# Shaping a nanobody against holo-[acyl-carrier-protein] synthase

The surface this nanobody covers is a stretch of β-strands, bordered by helices and loops, on holo-[acyl-carrier-protein] synthase from *Nitrosomonas eutropha*. All structures and binding effects described here are computed predictions, not laboratory measurements.

Target sequence: MIYGIGTDLVDPARIAGSLERYGERFARRVLADSEWSEYVRQTRPEVFLAKRFAAKEAFSKAVGTGLRTPVMFGNIAVQHDTQGKPYFEFHQELIDWIGQRGIVSHHLSISDELTLASAFVVLEK

Starting nanobody: QLQLVESGGGLVQAGGSMRLSCAASRNVFSQSMGWHRQAPGKQRELVAKIFFRGTLYADSVKGRFTISRDNTKNTVYLQMNSLKVEDTAVYYCAAREPNRIGDYWGQGTQVTVSS

The two are predicted to dock like this:
Amino acid sequence: MIYGIGTDLVDPARIAGSLERYGERFARRVLADSEWSEYVRQTRPEVFLAKRFAAKEAFSKAVGTGLRTPVMFGNIAVQHDTQGKPYFEFHQELIDWIGQRGIVSHHLSISDELTLASAFVVLEK
Amino acid sequence: QLQLVESGGGLVQAGGSMRLSCAASRNVFSQSMGWHRQAPGKQRELVAKIFFRGTLYADSVKGRFTISRDNTKNTVYLQMNSLKVEDTAVYYCAAREPNRIGDYWGQGTQVTVSS
């Protein structure tokens, strides 16, 4: 049974502007700790961050609260499996909060073009 | 049901080494696996995680502990070197099936570091 869905669109150029203005502080606000090692290896950090931003925003819409504690960027990580398929890893605080709502599984899709990153999230109960 | 079985725990002197193993009942290597620990009276804390393209360590174990995996055996390992008394805890293996919100947990293995 579907609990909720969410989608978000992010322009990497806006992310590039934020990186120029705020440097690594911006990236630290978008990323969970487990995402940092992959981020520092990126040749196009603005595209990487745009995809992460879009995914986490889409999740916040799918749960229905938007970004408010414990649904925060730092509590949400995007990882990829051996086939390159994206999935979420959540901090324990957020796992407990999600579980209280009867949510048991998720689906994440991320796509990008030169000027746009998009994400789509489905939550199941 | 995914089952995780930890092994390799026991008693070791400070400064010593120990390797923990976690065998999964089926292949979960497409996603993350990890080790957590819980000392008496404390909350369970992350020790190490291994992803397809990376690892994460708690600051207290960096440089001393190494997580690795063997895909052919569905097993993840935690090599613990330069052990300290404060590393004394029950160590739990955790794994996630694809698209699942929560982790599966093993029953834990006791590690005791004596001075």

Numbering runs sequentially along each chain rather than by an antibody scheme. Substitutions are always in the binder, and each candidate is built from and compared with the incumbent, the best design so far.

## Q31A + R53K

Problem: Is Q31A + R53K predicted to hold the target more firmly than the starting design does?

Solution: No, less firmly. In CDR1, alanine gives up the packing of Q31 against target Y87, and in CDR2, lysine loses the glancing contact of R53 with target R41. Binder P98 picks up Y87 and binder R96 gains a hydrogen bond, apparently without making up the difference.

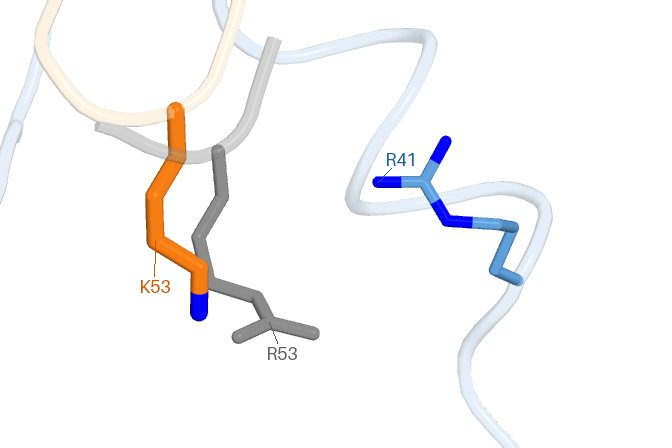
R53K near target R41, with the old side chain gray, the new one orange and target residues blue. Only one of the repeated predictions is pictured each time, with dashes for its possible hydrogen bonds; the text counts only contacts that most of the models share.

## L56R + N99Q + I101W

Problem: True or false: L56R + N99Q + I101W weakens predicted binding.

Solution: True, and greatly. No reliable pose emerges. In the incumbent, CDR3 residue I101 nestles among target F90, I98, I103 and V104. Tryptophan may be too bulky for that hydrophobic patch, though the other substitutions could also be responsible.

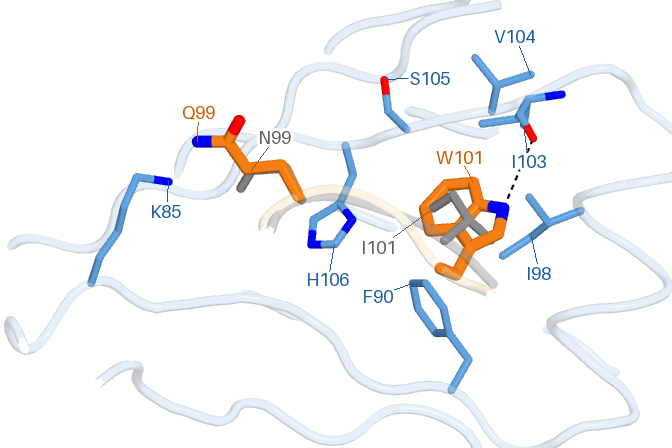
I101W and N99Q with target F90, I98, V104 and H106.

## F51L + N99S + I101V

Problem: Is F51L + N99S + I101V modelled as a weaker or stronger partner?

Solution: Much weaker, it appears. The binder has no dependable placement. All three positions touch the target in the incumbent: F51 lies against target S34, Q79 and E89, while N99 and I101 pair their backbones with target H106 and V104. Shrinking them together may remove too much support.

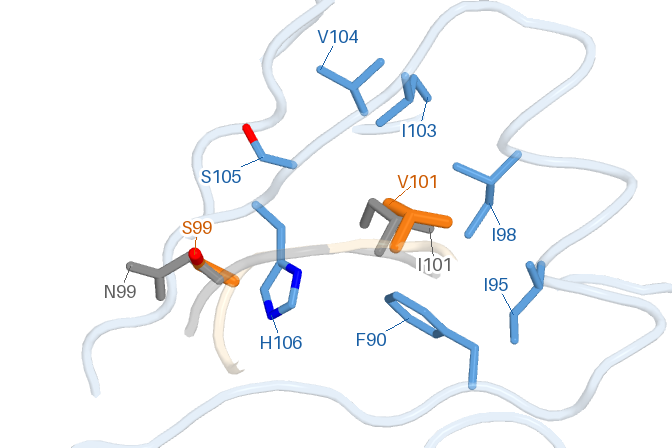
I101V and N99S with target I95, I98, V104 and H106.

## S30N + S32L + I101V

Problem: Would you expect S30N + S32L + I101V to grip more firmly than the incumbent?

Solution: Yes, the predicted grip is firmer, and all three carry forward. Binder position 32 trades a hydrogen bond to target E89 for packing against target Y87, whose ring suits leucine; binder F52 and P98 also reach that tyrosine. V101 keeps the backbone bond to target V104 and stays in the hydrophobic patch, gaining I95 while leaving F90, S105 and H106. Position 30 loses its backbone bond to target T82. The gathering around Y87 plausibly helps, but no substitution can be credited alone.

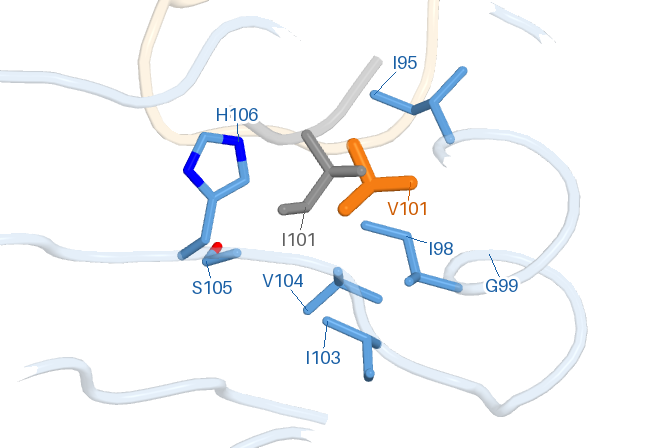
I101V with target I95, I98, I103 and V104.

## L32N + F51H

Problem: True or false: L32N + F51H makes a weaker binder in the model.

Solution: True, far weaker, with no trustworthy pose. L32 and F51 rest against target Y87 and E89, respectively, in the incumbent. Their more polar replacements are probably costlier to bury.

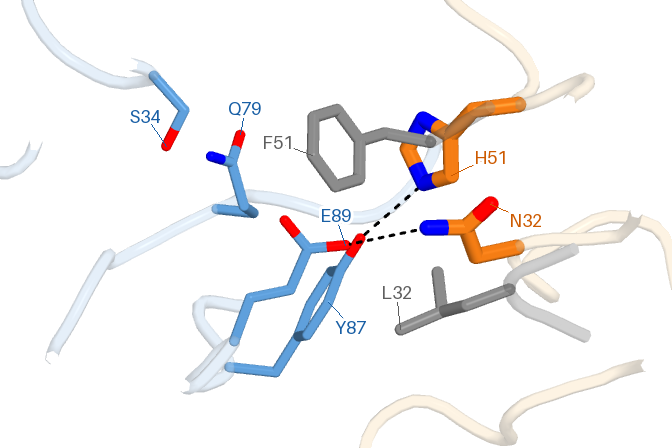
F51H and L32N with target S34, Q79, Y87 and E89.

## F51L + G54I

Problem: Is F51L + G54I a weaker or stronger predicted partner?

Solution: Much weaker, it seems, and its placement is uncertain. Binder F51 leans on target E89 in the incumbent, whereas G54 has no lasting contact. Glycine permits backbone shapes that isoleucine resists, so CDR2 may be distorted.

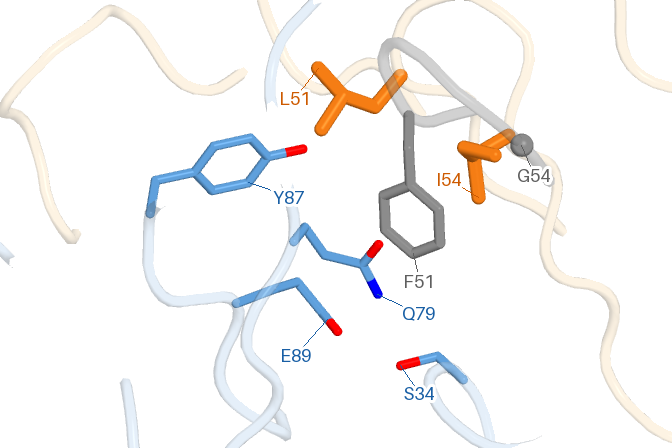
F51L and G54I laid onto the earlier design's pose, near target S34, Q79, Y87 and E89.

## F51L + D103T

Problem: Does F51L + D103T leave the target more firmly bound in the model?

Solution: Yes, more firmly, and both join the incumbent. Position 51 shifts its packing from target E89 to Q79, and binder L56 regains an earlier contact with target S34. Position 103 in CDR3 has no stable contact before or after. Leucine is evidently acceptable at 51, which casts suspicion on its companions in earlier candidates.

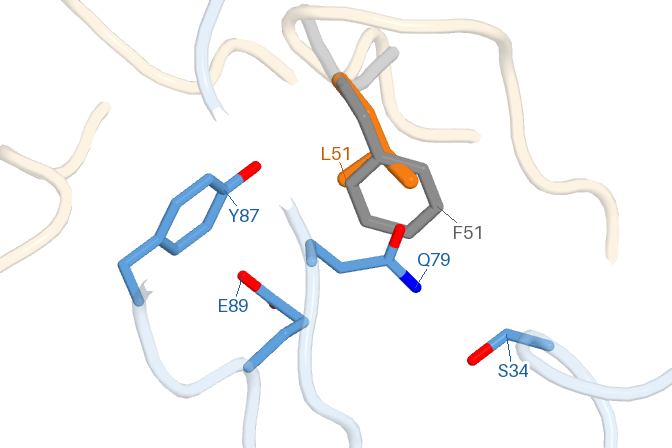
F51L with target S34, Q79, Y87 and E89.

## K49R + F52H + R96I

Problem: True or false: K49R + F52H + R96I lowers computed affinity.

Solution: True, sharply, and no convincing complex forms. In the incumbent, K49 and R96 form salt bridges with target E89, and F52 covers target D81 and Y87. Removing a positive charge while making position 52 more polar could undermine both areas.

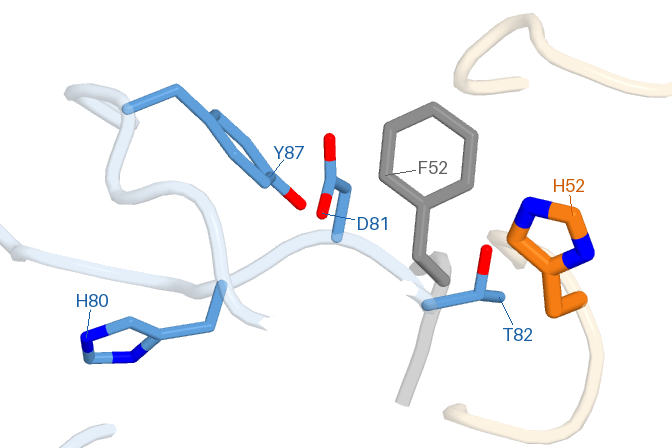
F52H laid onto the earlier design's pose, near target H80, D81, T82 and Y87.

## K49A + L51R

Problem: Does K49A + L51R give a weaker or stronger modelled partner?

Solution: Far weaker, it appears. Alanine abandons the salt bridge to target E89, and R51 takes it over. Yet binder L32 and F52 both come off target Y87, suggesting that a relocated charge pair cannot make up for lost packing.

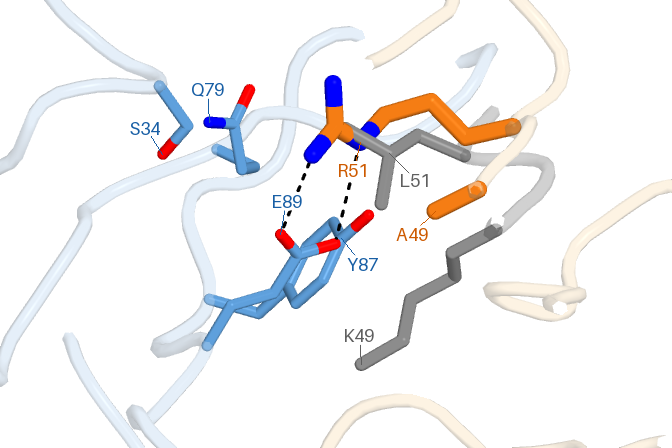
L51R and K49A with target Q79, Y87 and E89.

## F52G + R53D + L56N

Problem: Is the predicted hold any firmer with F52G + R53D + L56N?

Solution: No, it is much looser. Glycine has no side chain to cover target D81 and Y87, D53 loses arginine's contacts with target H80 and D81, and N56 leaves target S34. Aspartate may also be repelled by the acidic D81.

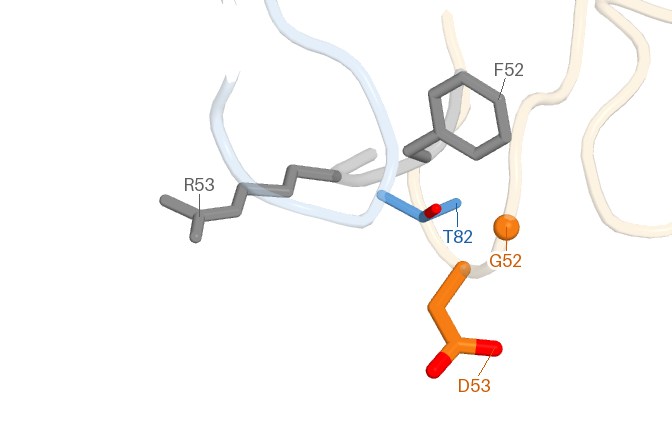
F52G and R53D near target T82, with the old binder laid onto the new pose.

## F52L + G102Q

Problem: True or false: F52L + G102Q is expected to weaken binding.

Solution: False, predicted binding strengthens, and both are kept. L52 preserves the packing against target D81 and Y87 and adds a hydrogen bond from its backbone to Y87. Q102 makes no persistent contact, but binder P98 gains a backbone hydrogen bond to target H106, and framework W105 meets target Q92. A subtle reseating may explain the gain, which comes despite binder R96 losing its salt bridge.

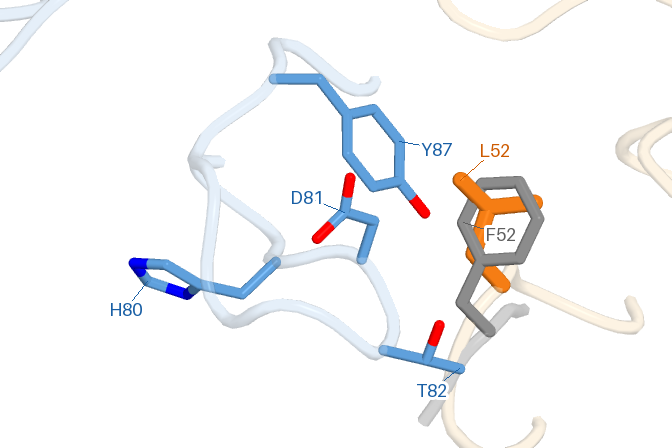
F52L with target H80, D81, T82 and Y87.

## R53L + R96Y

Problem: Is R53L + R96Y computed to be a weaker or stronger partner?

Solution: Much weaker, apparently, with no credible pose. In the incumbent, R53 lies along target D81 and T82, and R96 against target I95. Losing both positive charges near a surface bearing acidic residues may be the cost.

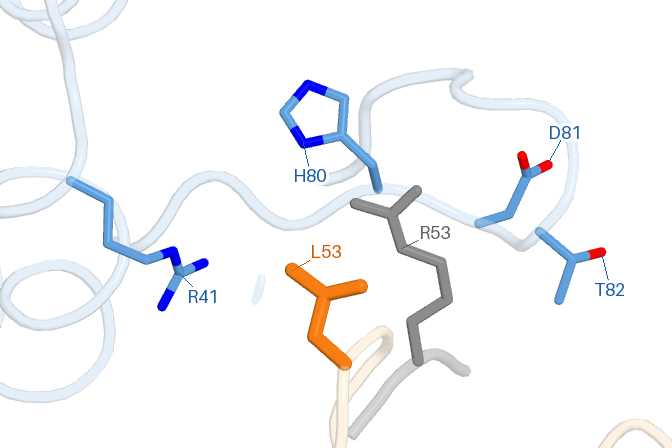
R53L laid onto the earlier design's pose, near target R41, H80, D81 and T82.

## L51D + R53S

Problem: Should we expect firmer binding from L51D + R53S?

Solution: No, predicted binding is far less firm. D51 puts a negative charge close to target E89, where repulsion is likely, and the short S53 only grazes target H80. Binder L52 also loses its hold on target Y87.

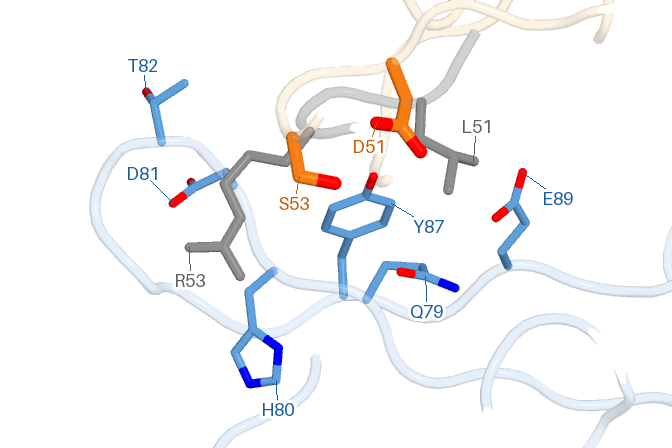
L51D and R53S with target Q79, H80, D81 and E89.

## R53D + L56D + V101I

Problem: True or false: R53D + L56D + V101I weakens modelled binding.

Solution: True, by a wide margin. D53 merely brushes target T82, D56 leaves target S34, and binder L32 slips off target Y87. I101 still occupies the hydrophobic patch and keeps its backbone bond, so the added acids are the likelier cause.

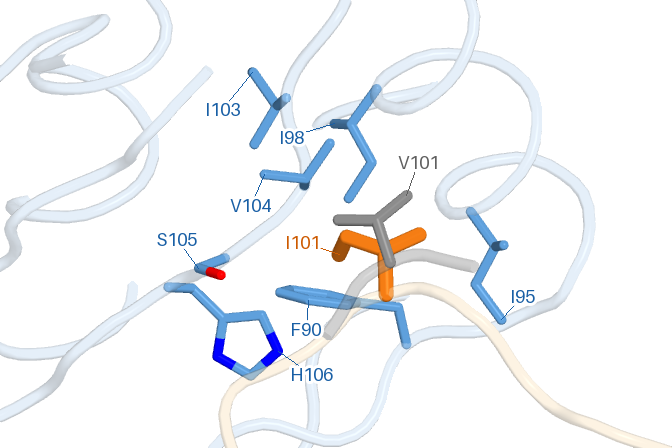
V101I with target F90, I98, V104 and H106.

## L51K + R53Y

Problem: Is L51K + R53Y predicted to be a weaker or stronger partner?

Solution: Far weaker, it appears. Lysine might seem suited to target E89, but it only skims that residue and gives up leucine's packing against target Q79. Y53 retains target T82 but not D81, and binder L52 loses its hydrogen bond to target Y87.

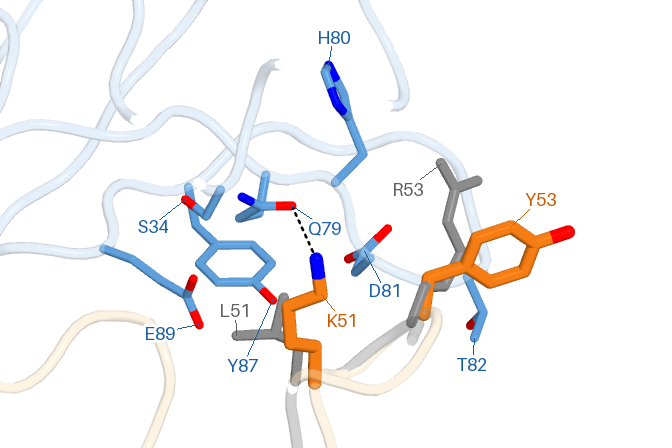
R53Y and L51K with target Q79, D81, T82 and E89.

## L51N + P98K

Problem: Does L51N + P98K tighten the computed grip?

Solution: No, it loosens greatly. N51 hydrogen-bonds to target E89 and K98 forms a salt bridge with target D81. However, position 98 loses its backbone bond to target H106, and binder L52 parts from target Y87. The new polar pairs, which compete with water, may be worth less than what they displace.

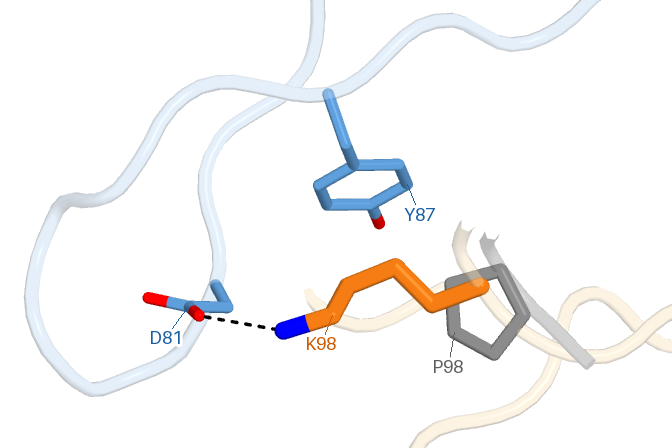
P98K with target D81 and Y87.

## L52F + R100Q

Problem: True or false: L52F + R100Q reduces predicted affinity.

Solution: True, it falls. Phenylalanine still covers target D81 and Y87 but lacks the backbone bond to Y87, while Q100 loses arginine's hydrogen bond to target S105. The contacts that binder P98 and W105 gained with F52L + G102Q also vanish, hinting that they depend on leucine at 52.

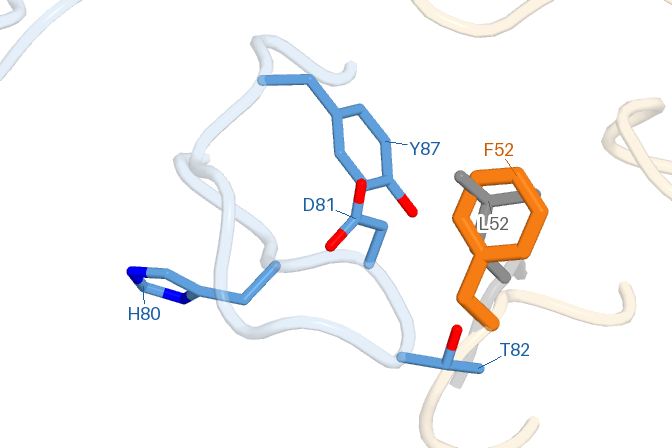
L52F with target H80, D81, T82 and Y87.

## N30D + L56N + T103P

Problem: Is N30D + L56N + T103P a weaker or stronger partner in the model?

Solution: Much weaker, it seems. D30 hardly reaches target T82, and N56 keeps only a faint contact with target S34. Proline exchanges the hydrogen bond that T103 now makes to target Q92 for packing against target I95. Binder L32 and L52 both leave target Y87, suggesting a wider shift.

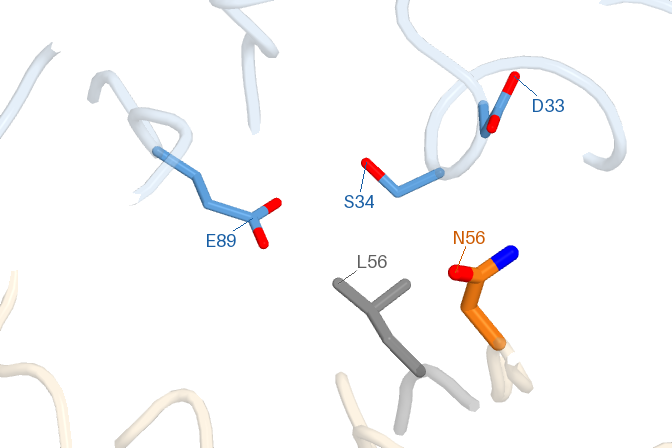
L56N with target D33, S34 and E89.

## K49R + L51V + R53K

Problem: Is the target predicted to be held more firmly after K49R + L51V + R53K?

Solution: No, far less firmly. R49 keeps the salt bridge to target E89, V51 still meets target Q79, and K53 still meets target D81. Position 53 loses target T82 and binder P98 loses its bond to target H106, but the contacts do not explain so large a drop.

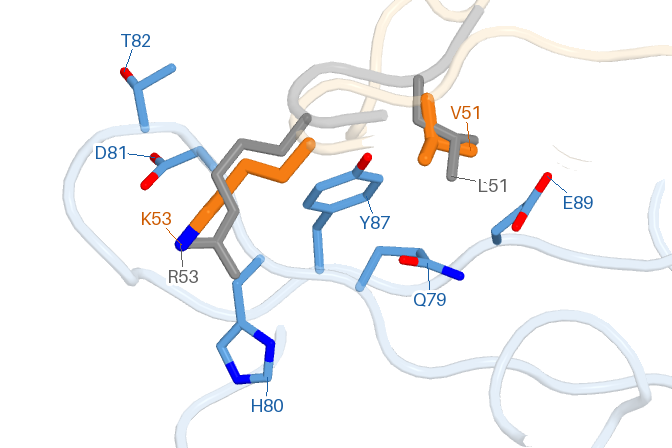
R53K and L51V with target Q79, D81, T82 and E89.

## The resulting design

The best design carries S30N + S32L + F51L + F52L + I101V + G102Q + D103T. It is predicted to bind far better than the starting nanobody, with a confidently modelled interface.

Final sequence: QLQLVESGGGLVQAGGSMRLSCAASRNVFNQLMGWHRQAPGKQRELVAKILLRGTLYADSVKGRFTISRDNTKNTVYLQMNSLKVEDTAVYYCAAREPNRVQTYWGQGTQVTVSS

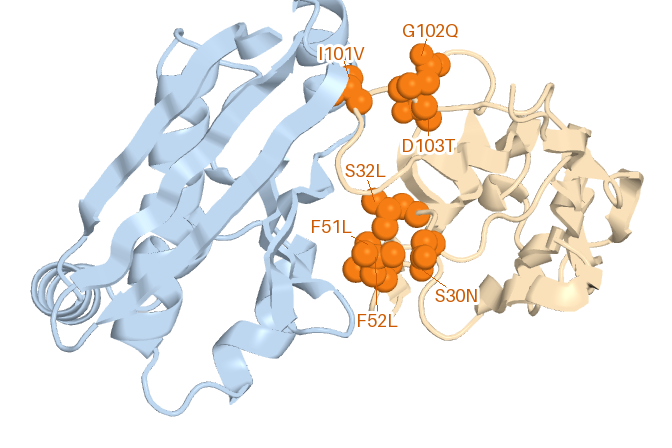
The whole final complex, with the target pale blue, the binder pale orange and side chains that differ from the start as orange spheres.

## What this target wants from a binder

The predictions favor nonpolar packing around target Y87, supplied by binder L32, L52 and P98. They also favor a CDR3 whose backbone pairs with target H106 and V104 through positions 99 and 101, with a compact hydrophobic side chain such as valine at 101 facing target I95, I98 and I103.

In CDR2, the favored arrangement has lysine at 49 for target E89, leucines at 51 and 56 for target Q79 and S34, and arginine at 53 for target D81 and T82. Binder R100 and T103 add hydrogen bonds to target S105 and Q92.

The predictions argue against acids at binder positions 51, 53 and 56, polar residues at 51, and new salt bridges gained at the expense of packing around target Y87. Every candidate that replaces binder R53 fares worse, even with lysine. Because the substitutions come in groups, these preferences are best supported as a combination rather than one residue at a time.